# Sequence Variants of a Helical Minibinder against a YtfJ Family Protein

A proline in a short loop, followed closely by two more prolines at the start of a helix, gives this target site its most distinctive feature. The target is a YtfJ family protein from an unclassified *Endozoicomonas*. All structures and rankings described here are computed; no assay has tested any of them.

Target sequence: MANVTVGAPLPAFTLQKEGKNIGKGKYEPFSSSELAGEATIFIAMAGHPAVPPKMEPVNKAVSEKFPEFRVASLINTKESPMGAGIFVKGEFKKAYKKAPTNLYLLDAEAVARDTLGLEKLSAFVAVLNAAGEVVYAFEGQTGDTEVAAILEAIESVK

Starting minibinder: DNAALIAEFWRLQRILERYRRELASPRVGERDKAAVRREFRRVTKEQGPVFHKLFAVILGTPGLQ

Predicted complex (target, then binder):
């Protein structure tokens, strides 16, 4: 996360292919400026099977304690195994149906990875206040320490 | 168990990658390609639930487990 600074917004980026899921399996372009306006937990992951376990502790804790807090989920399908991108779209479709106020972001060209300076096969989490400023950020395997910090950060900005 | 799910995902993925190579080969006849397409769809359907178990919890959807 070489380009991420606590106290500032994320570096600006846009997603063209395919961008933000808007329901019914449809997508539109996304601007990172849309991460402002409402406090948000932003989670960016490579769409690779080894990556989700890195963020599982955070997702479980946040969904339990703050079920109405906005989540922005970004999946980098450039690093997905060949043909697995169809499953990412399927998961976004299911998730949108159940929680349409969250953001589901498909990043076919790894734009967010490159803009934020994330590692290959990365898992990244940031808590953003309503101004879109980073109050906590972490890249890697999450555990009890990271979960506690994230829950505290969410409490501070909700 | 995430290790078991990851291993199962890759077992199925290697099968699908083999089928894609067969479908792309000019040396495989259309009758044989039709059979490969049917198996590709079957294995894809098997892989979907494995992918779901790995990725569903990370999408932050309330009430999903």
């Amino acid at each position: 996360m070489a380009n991420v600074t606590v106290g500032a917004p994320l570096p600006a980026f846009t997603l063209q292919k395919e961008g933000k899921n808007i329901g019914k399996g449809k997508y539109e372009p996304f601007s990172s400026s849309e991460l402002a306006g409402e406090a948000t937990i932003f989670i960016a992951m490579a769409g690779h099977p080894a990556v989700p376990p890195k963020m599982e502790p955070v997702n479980k804790a946040v969904s339990e304690k703050f079920p109405e807090f906005r989540v922005a989920s970004l999946i980098n399908t450039k690093e997905s195994p060949m043909g697995a991108g169809i499953f990412v779209k399927g998961e976004f479709k299911k998730a949108y149906k159940k929680a349409p106020t969250n953001l589901y972001l498909l990043d076919a060209e790894a734009v967010a990875r490159d803009t934020l300076g994330l590692e290959k096969l990365s898992a990244f989490v940031a808590v953003l206040n309503a101004a879109g400023e980073v109050v906590y950020a972490f890249e890697g395997q999450t555990g009890d320490t990271e979960v506690a910090a994230i829950l505290e950060a969410i409490e501070s900005v909700k | 168990d995430n290790a078991a799910l990851i291993a199962e995902f890759w077992r199925l993925q290697r099968i699908l990658e083999r089928y894609r190579r067969e479908l792309a080969s000019p040396r495989v006849g259309e009758r044989d390609k039709a059979a490969v397409r049917r198996e590709f769809r079957r294995v894809t359907k098997e892989q979907g639930p494995v992918f779901h178990k790995l990725f569903a919890v990370i999408l932050g959807t309330p009430g999903l487990q």

The target loop is G47 to A50, with P49 at its middle, and the helix after it carries P52, P53, M55 and E56. A second loop (P81, M82, G83) and a second helical stretch (A84 to K98, including F87, E91 and two lysines) complete the site. The binder's helix 1 lies over P49 and P81. Its helix 2 reaches from F87 to P52, and a C-terminal loop ends near K98. Below, "the template" means the best-ranked design so far, with which each variant is compared.

## L54Y

The L54Y variant ranks far lower than the template, which keeps L54. This leucine sits on binder helix 2 and packs against target P49. The variant has no reliably predicted pose, so the contacts of Y54 cannot be read. A plausible reason is size: an aromatic ring is bulkier than leucine and may not fit beside P49.

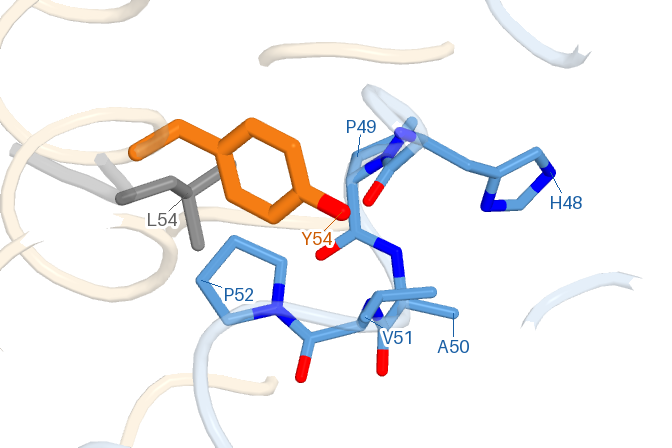
Close-up of L54Y laid onto the earlier design's pose, with the old side chain in gray, the new one in orange and target residues H48, P49, A50, V51 and P52 in blue. Throughout, dashed lines are the polar contacts of just the one model drawn; some don't hold up in repeat predictions, and the text doesn't count them.

## Q13L/G48S/F51L

This triple variant is expected to be a much weaker binder, and the template is unchanged. On helix 1, the Q13 side chain packs on P81 and hydrogen-bonds to the backbone of M82. On helix 2, F51 covers F87, V88 and E91, while G48 only grazes F87. The model gives no dependable placement for the new side chains. Leucine cannot replace the hydrogen bond of Q13, which may contribute, but the three mutations are not separated.

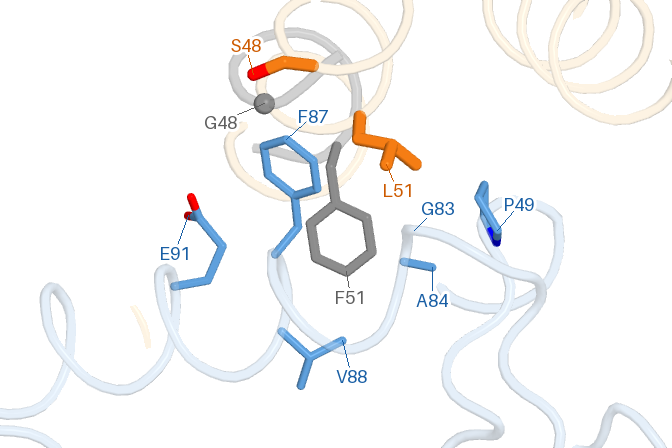
Close-up of F51L and G48S, with target residues P49, G83, A84, F87, V88 and E91.

## W10Y

The mutation W10Y is expected to reduce affinity, so W10 stays. In the template, this helix 1 tryptophan packs on H48, P49 and P81. Y10 still packs on H48 and P49 and gains a hydrogen bond to H48, but it loses P81. Farther away, T61 loses its contact with A95. The smaller ring probably covers less of the nonpolar proline surface, and the new hydrogen bond does not appear to compensate.

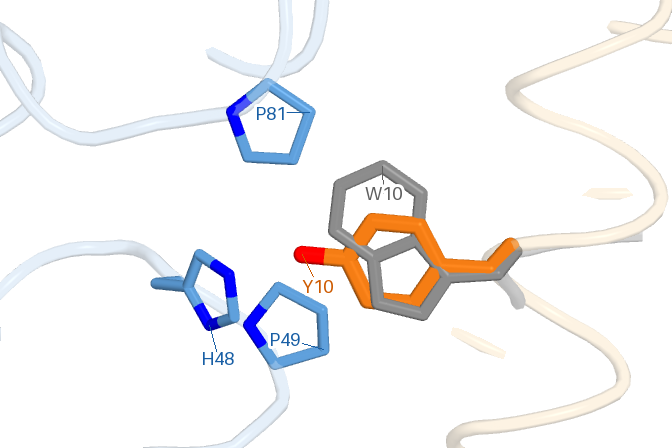
Close-up of W10Y, with target residues H48, P49 and P81.

## I6V

I6V ranks lower than the template and is not kept. I6, one helical turn before W10, packs on P49. V6 has only a marginal contact with that proline. Valine is nonpolar too, but smaller, so the likely cost is lost contact area.

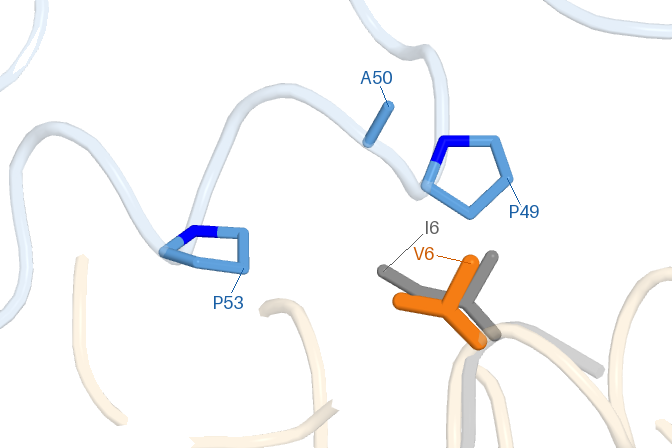
Close-up of I6V, with target residues P49, A50 and P53.

## I58V

I58V ranks far higher, and V58 enters the new template. Near the end of helix 2, I58 packs on M45 and P52, and its backbone hydrogen-bonds to N59. V58 keeps both packing contacts and adds M55 and E56, although the backbone hydrogen bond is no longer seen. Elsewhere, F9 gains A84 and T61 loses A95. The smaller valine may simply fit this nonpolar pocket better.

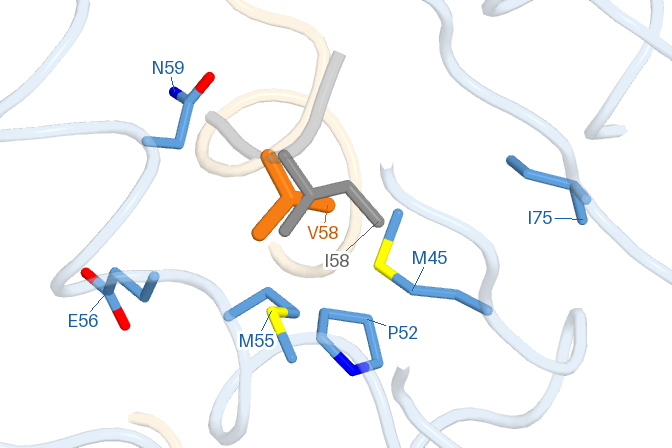
Close-up of I58V, with target residues M45, P52, M55, E56, N59 and I75.

## V58N

Asparagine at the same position is expected to make a weaker binder, and V58 remains. N58 still packs on M45 and P52, and it adds packing and a hydrogen bond to N59 as well as a hydrogen bond to the backbone of P52. It gives up M55 and E56. At other positions, T61 gains A95 and L64 gains K98, while F9 loses A84 and V57 loses its backbone hydrogen bond to N59. A polar amide is probably a poorer match than valine for the nonpolar residues here, despite its new hydrogen bonds.

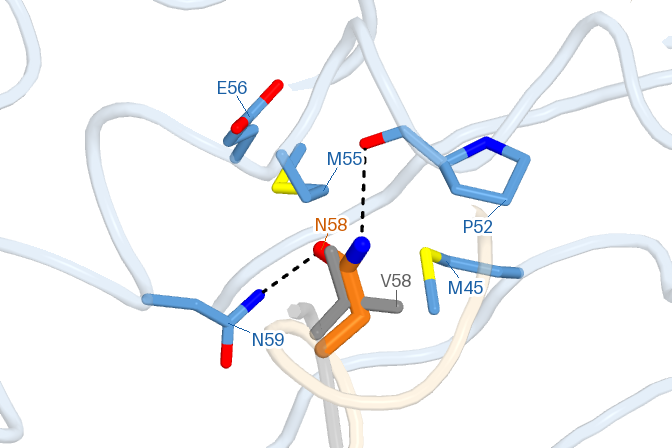
Close-up of V58N, with target residues M45, P52, M55, E56 and N59.

## F55E/G60I

The F55E/G60I variant ranks far below the template, which is retained. F55, on helix 2, packs on G47, H48, P52 and I75; G60, in the loop that follows, has only slight contact with N59. No trustworthy pose shows where E55 or I60 would go. Glutamate brings a charge and no aromatic ring to a largely nonpolar contact, a likely handicap, though G60I may share the blame.

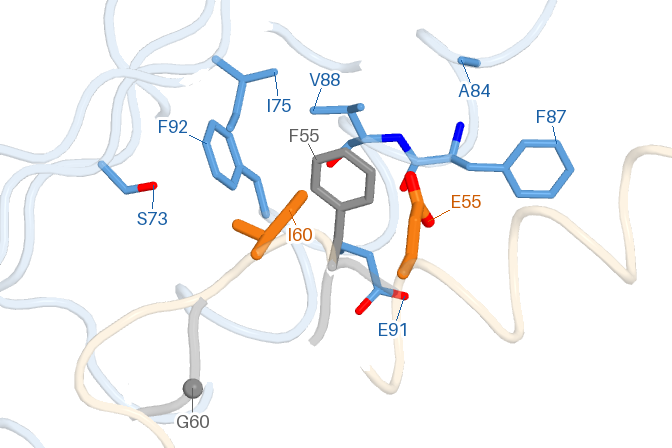
Close-up of F55E and G60I, with target residues S73, I75, A84, F87, V88, E91 and F92.

## Q13H/F51W/L59I

A large drop in affinity is expected from these three mutations, and none is adopted. H13 still packs on P81 but loses the hydrogen bond to the M82 backbone. W51 keeps F87 and gains A84, yet loses V88 and E91. I59 keeps E91 and F92 and exchanges I75 for Y104. Around them, F9 loses A84, and T44 and Q47 both lose F87. The larger tryptophan may disturb the packing around F87, but the variant cannot show which mutation matters most.

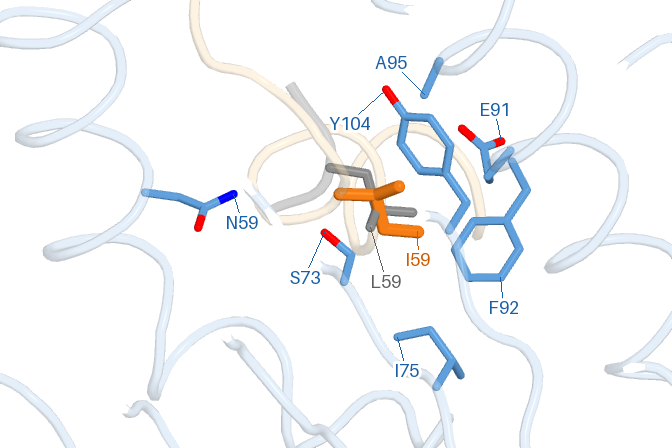
Close-up of L59I, with target residues N59, S73, I75, E91, F92, A95 and Y104.

## F55I/T61V

F55I/T61V is predicted to bind much more weakly than the template, so F55 and T61 stay. F55 has the contacts described above, and T61, in the C-terminal loop, packs on K98 and A99. The prediction is too uncertain to place I55 or V61. Isoleucine is nonpolar but lacks the flat aromatic ring of phenylalanine, which may matter against H48 and P52. The effect of T61V is not isolated.

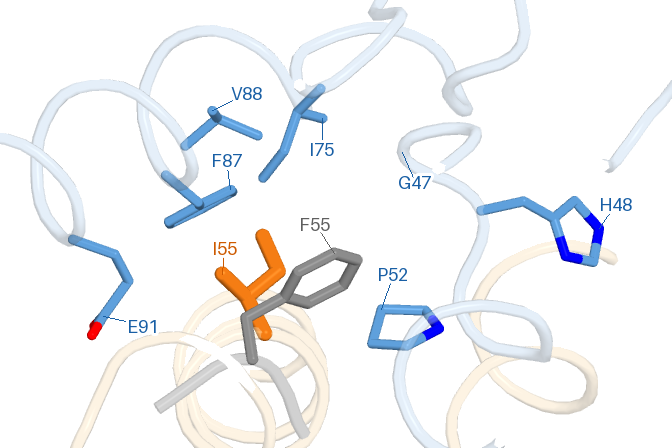
Close-up of F55I, with target residues G47, H48, P52, I75, F87, V88 and E91.

## F51Y/L59N

This pair ranks far lower, leaving the template as it was. Y51 keeps the full set of F51 contacts: F87, V88 and E91. L59 normally packs on I75, E91 and F92, whereas N59 of the binder retains only F92. F9 also loses A84, and V58 loses E56. The polar asparagine seems a poor substitute for leucine beside I75 and F92, although F51Y could add to the loss.

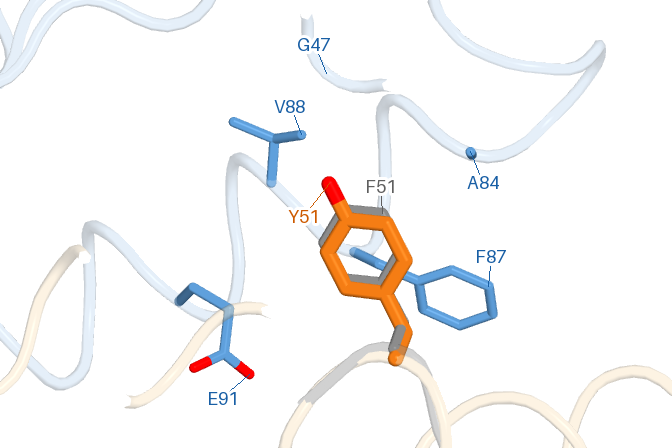
Close-up of F51Y, with target residues G47, A84, F87, V88 and E91.

## P26D/V57F

The P26D/V57F variant is expected to be a weaker binder and is set aside. P26 lies in the loop between the helices, and neither it nor D26 has a steady contact with the target. F57 retains the packing of V57 on E56 and its backbone hydrogen bond to N59. The changes appear at neighboring positions: V58 gains a backbone hydrogen bond to S73 but loses E56, H52 loses its hydrogen bond to K94, and F9 loses A84. The larger F57 may disturb these neighbors, but the contacts do not settle the cause.

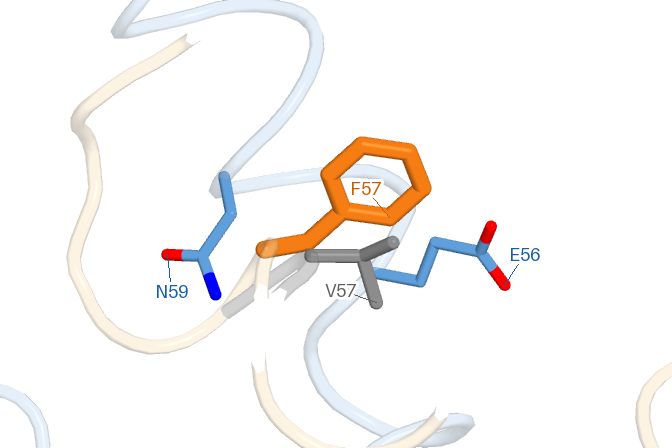
Close-up of V57F, with target residues E56 and N59.

## F55V/V58L

F55V/V58L ranks far lower than the template, and both original residues stay. F55 packs on G47, H48, P52 and I75, next to V58 on M45, P52, M55 and E56. With no confident model of the variant, its new contacts are unknown. The pair makes one side chain smaller and the other larger, which may upset the fit on both sides of P52; their separate effects remain unresolved.

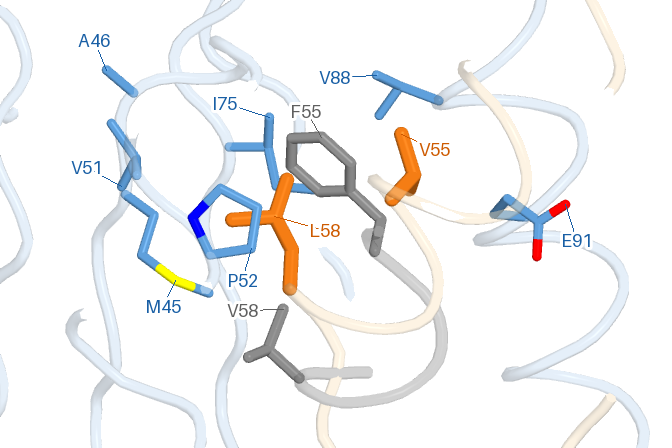
Close-up of V58L and F55V, with target residues M45, A46, V51, P52, I75, V88 and E91.

## F51Y/G60A

With F51Y now paired with G60A, the variant still ranks lower, and the template does not change. Y51 again preserves contact with F87, V88 and E91, and A60 touches N59 as lightly as G60 does. The losses lie elsewhere: F9 from A84, V58 from E56, and T61 from K98. The added hydroxyl may be unfavorable beside F87 and V88, but the direct contacts do not explain the result.

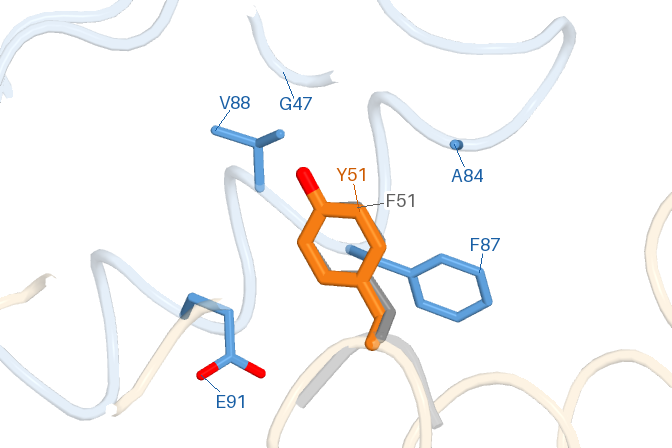
Close-up of F51Y, with target residues G47, A84, F87, V88 and E91.

## I6M

I6M ranks about level with the template, which therefore keeps I6. M6 still packs on P49 and adds A50, while F55 gains P49. Against this, N2 loses both its packing on P53 and its hydrogen bond to E56, and L54 loses P49. Methionine is long and nonpolar, so it probably preserves the contact at P49; the gains and losses seem roughly to cancel.

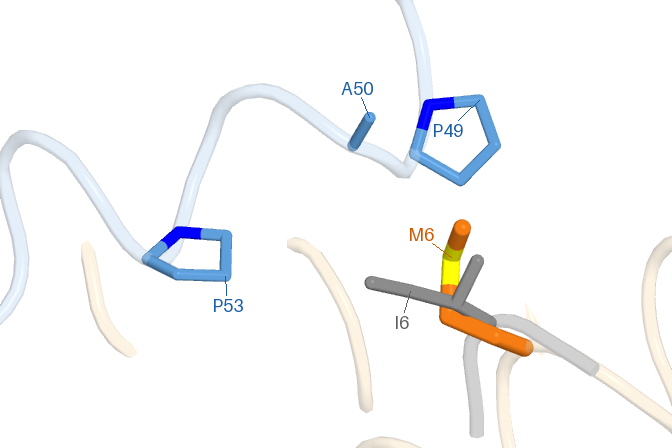
Close-up of I6M, with target residues P49, A50 and P53.

## L54F/V57I

L54F/V57I is expected to reduce affinity greatly, and neither mutation is kept. L54 packs on P49; V57 packs on E56 and makes a backbone hydrogen bond to N59. The variant's pose is too poorly defined to compare contacts. As with tyrosine, the aromatic ring of F54 may be too bulky beside P49, but V57I cannot be excluded as a cause.

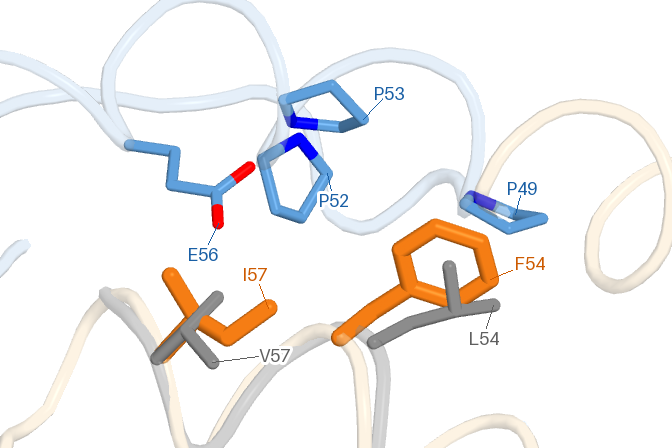
Close-up of L54F and V57I, with target residues P49, P52, P53 and E56.

## G48L/P62L

Two added leucines give a variant that ranks far lower, so G48 and P62 remain. G48 lies on helix 2 with slight contact to F87, and P62, in the C-terminal loop, packs on target P67. Neither leucine can be placed with confidence. Leucine is much larger than glycine and could crowd the helix near F87, but the contacts do not explain the size of the drop.

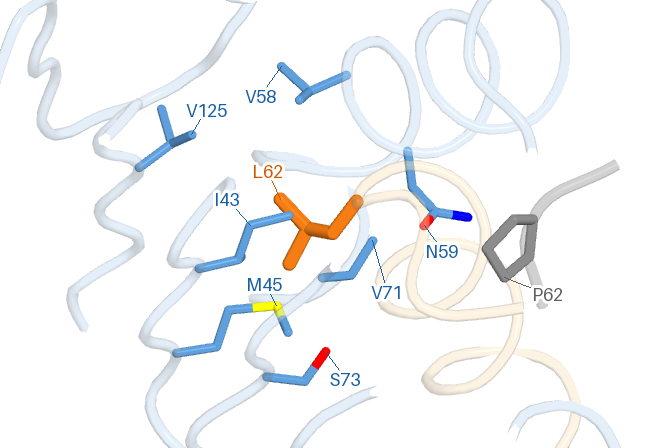
Close-up of P62L laid onto the earlier design's pose, with target residues I43, M45, V58, N59, V71, S73 and V125.

## N2Y/L64D

The N2Y/L64D variant is expected to be a stronger binder, and both mutations join the template. Near the start of helix 1, N2 packs on P53 and hydrogen-bonds to E56; Y2 packs on both residues without that hydrogen bond. In the C-terminal loop, L64 scarcely meets S63, whereas D64 packs on K98 and forms a salt bridge with it. V58 gains packing and a backbone hydrogen bond to N59, as V57 loses its own. T61 exchanges K98 for K94. The opposite charges of D64 and K98 offer a plausible reason, but the share due to Y2 is unknown.

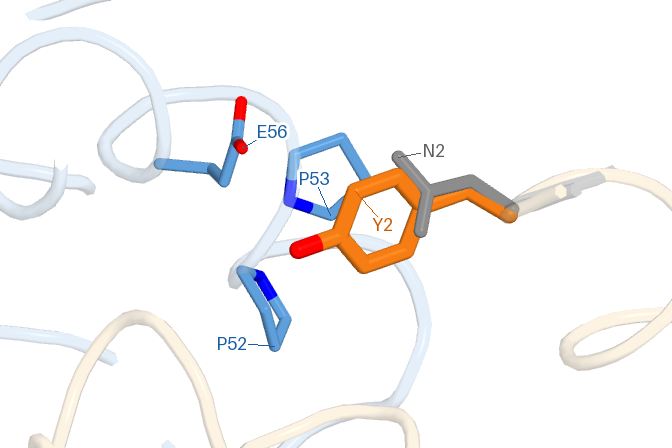
Close-up of N2Y, with target residues P52, P53 and E56.

## A3P/E22Q/P62E

A3P/E22Q/P62E ranks higher than the template, and all three mutations are kept. Positions 3 and 22, both on helix 1, have no steady target contact before or after mutation. P62 has only a light contact with K98, while E62 makes a backbone hydrogen bond to it. V57 gains K60, and T61 gains a hydrogen bond to E91. F9 loses A84, F55 loses I75, and D64 loses its packing on K98. The negative charge of E62 may also suit this lysine-rich edge, though the gain cannot be assigned to one mutation.

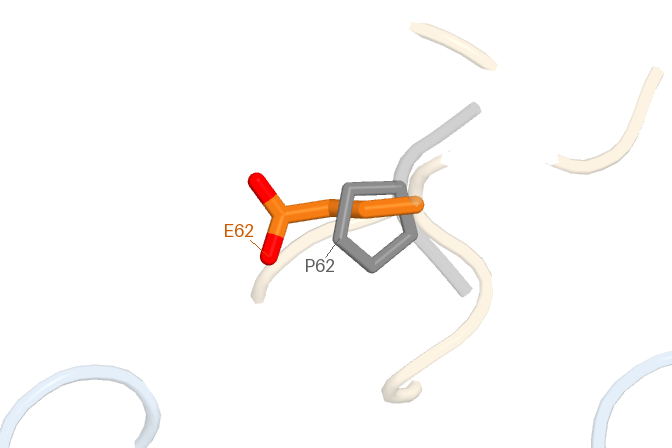
Close-up of P62E, where no target residue is close enough to be drawn.

## The Resulting Design

The best design carries N2Y, A3P, E22Q, I58V, P62E and L64D, and ranks far higher than the starting minibinder. Its interface is predicted with confidence, and the salt bridge between D64 and K98 is present.

Final sequence: DYPALIAEFWRLQRILERYRRQLASPRVGERDKAAVRREFRRVTKEQGPVFHKLFAVVLGTEGDQ

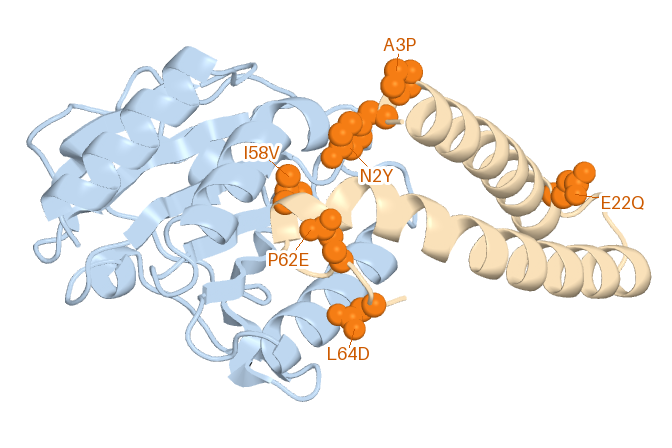
The whole final complex, with the target in pale blue, the binder in pale orange and the side chains that differ from the start as orange spheres.

## What This Target Favors in a Binder

The predictions favor a nonpolar surface over the prolines, fitted closely in size. At position 6, isoleucine or methionine serves P49 better than valine, and at position 10 tryptophan is preferred to tyrosine because it also reaches P81. Position 54 favors leucine; tyrosine alone ranks far lower, and phenylalanine does so in a pair.

The clearest preference is for valine at position 58, against M45, P52, M55 and E56. Isoleucine and asparagine both rank lower there in single comparisons, and leucine fares badly alongside F55V. Position 55 appears to need phenylalanine, since glutamate, isoleucine and valine all accompany large drops, though always with a second mutation. Phenylalanine at 51, over F87, and leucine at 59, near I75 and F92, are also best kept, with the same reservation. Q13 is worth preserving for its hydrogen bond to the M82 backbone, although its replacements were tested only in triple variants.

At the lysine-rich edge, the C-terminal loop seems to benefit from acidic residues: D64 pairs with K98, and E62 accompanies a further gain. Y2 over P53 and E56 belongs to the same favorable pattern, but its own contribution is unproven. The predictions advise against bulky rings at 54, polar or oversized side chains at 58, and loss of the aromatic ring at 55.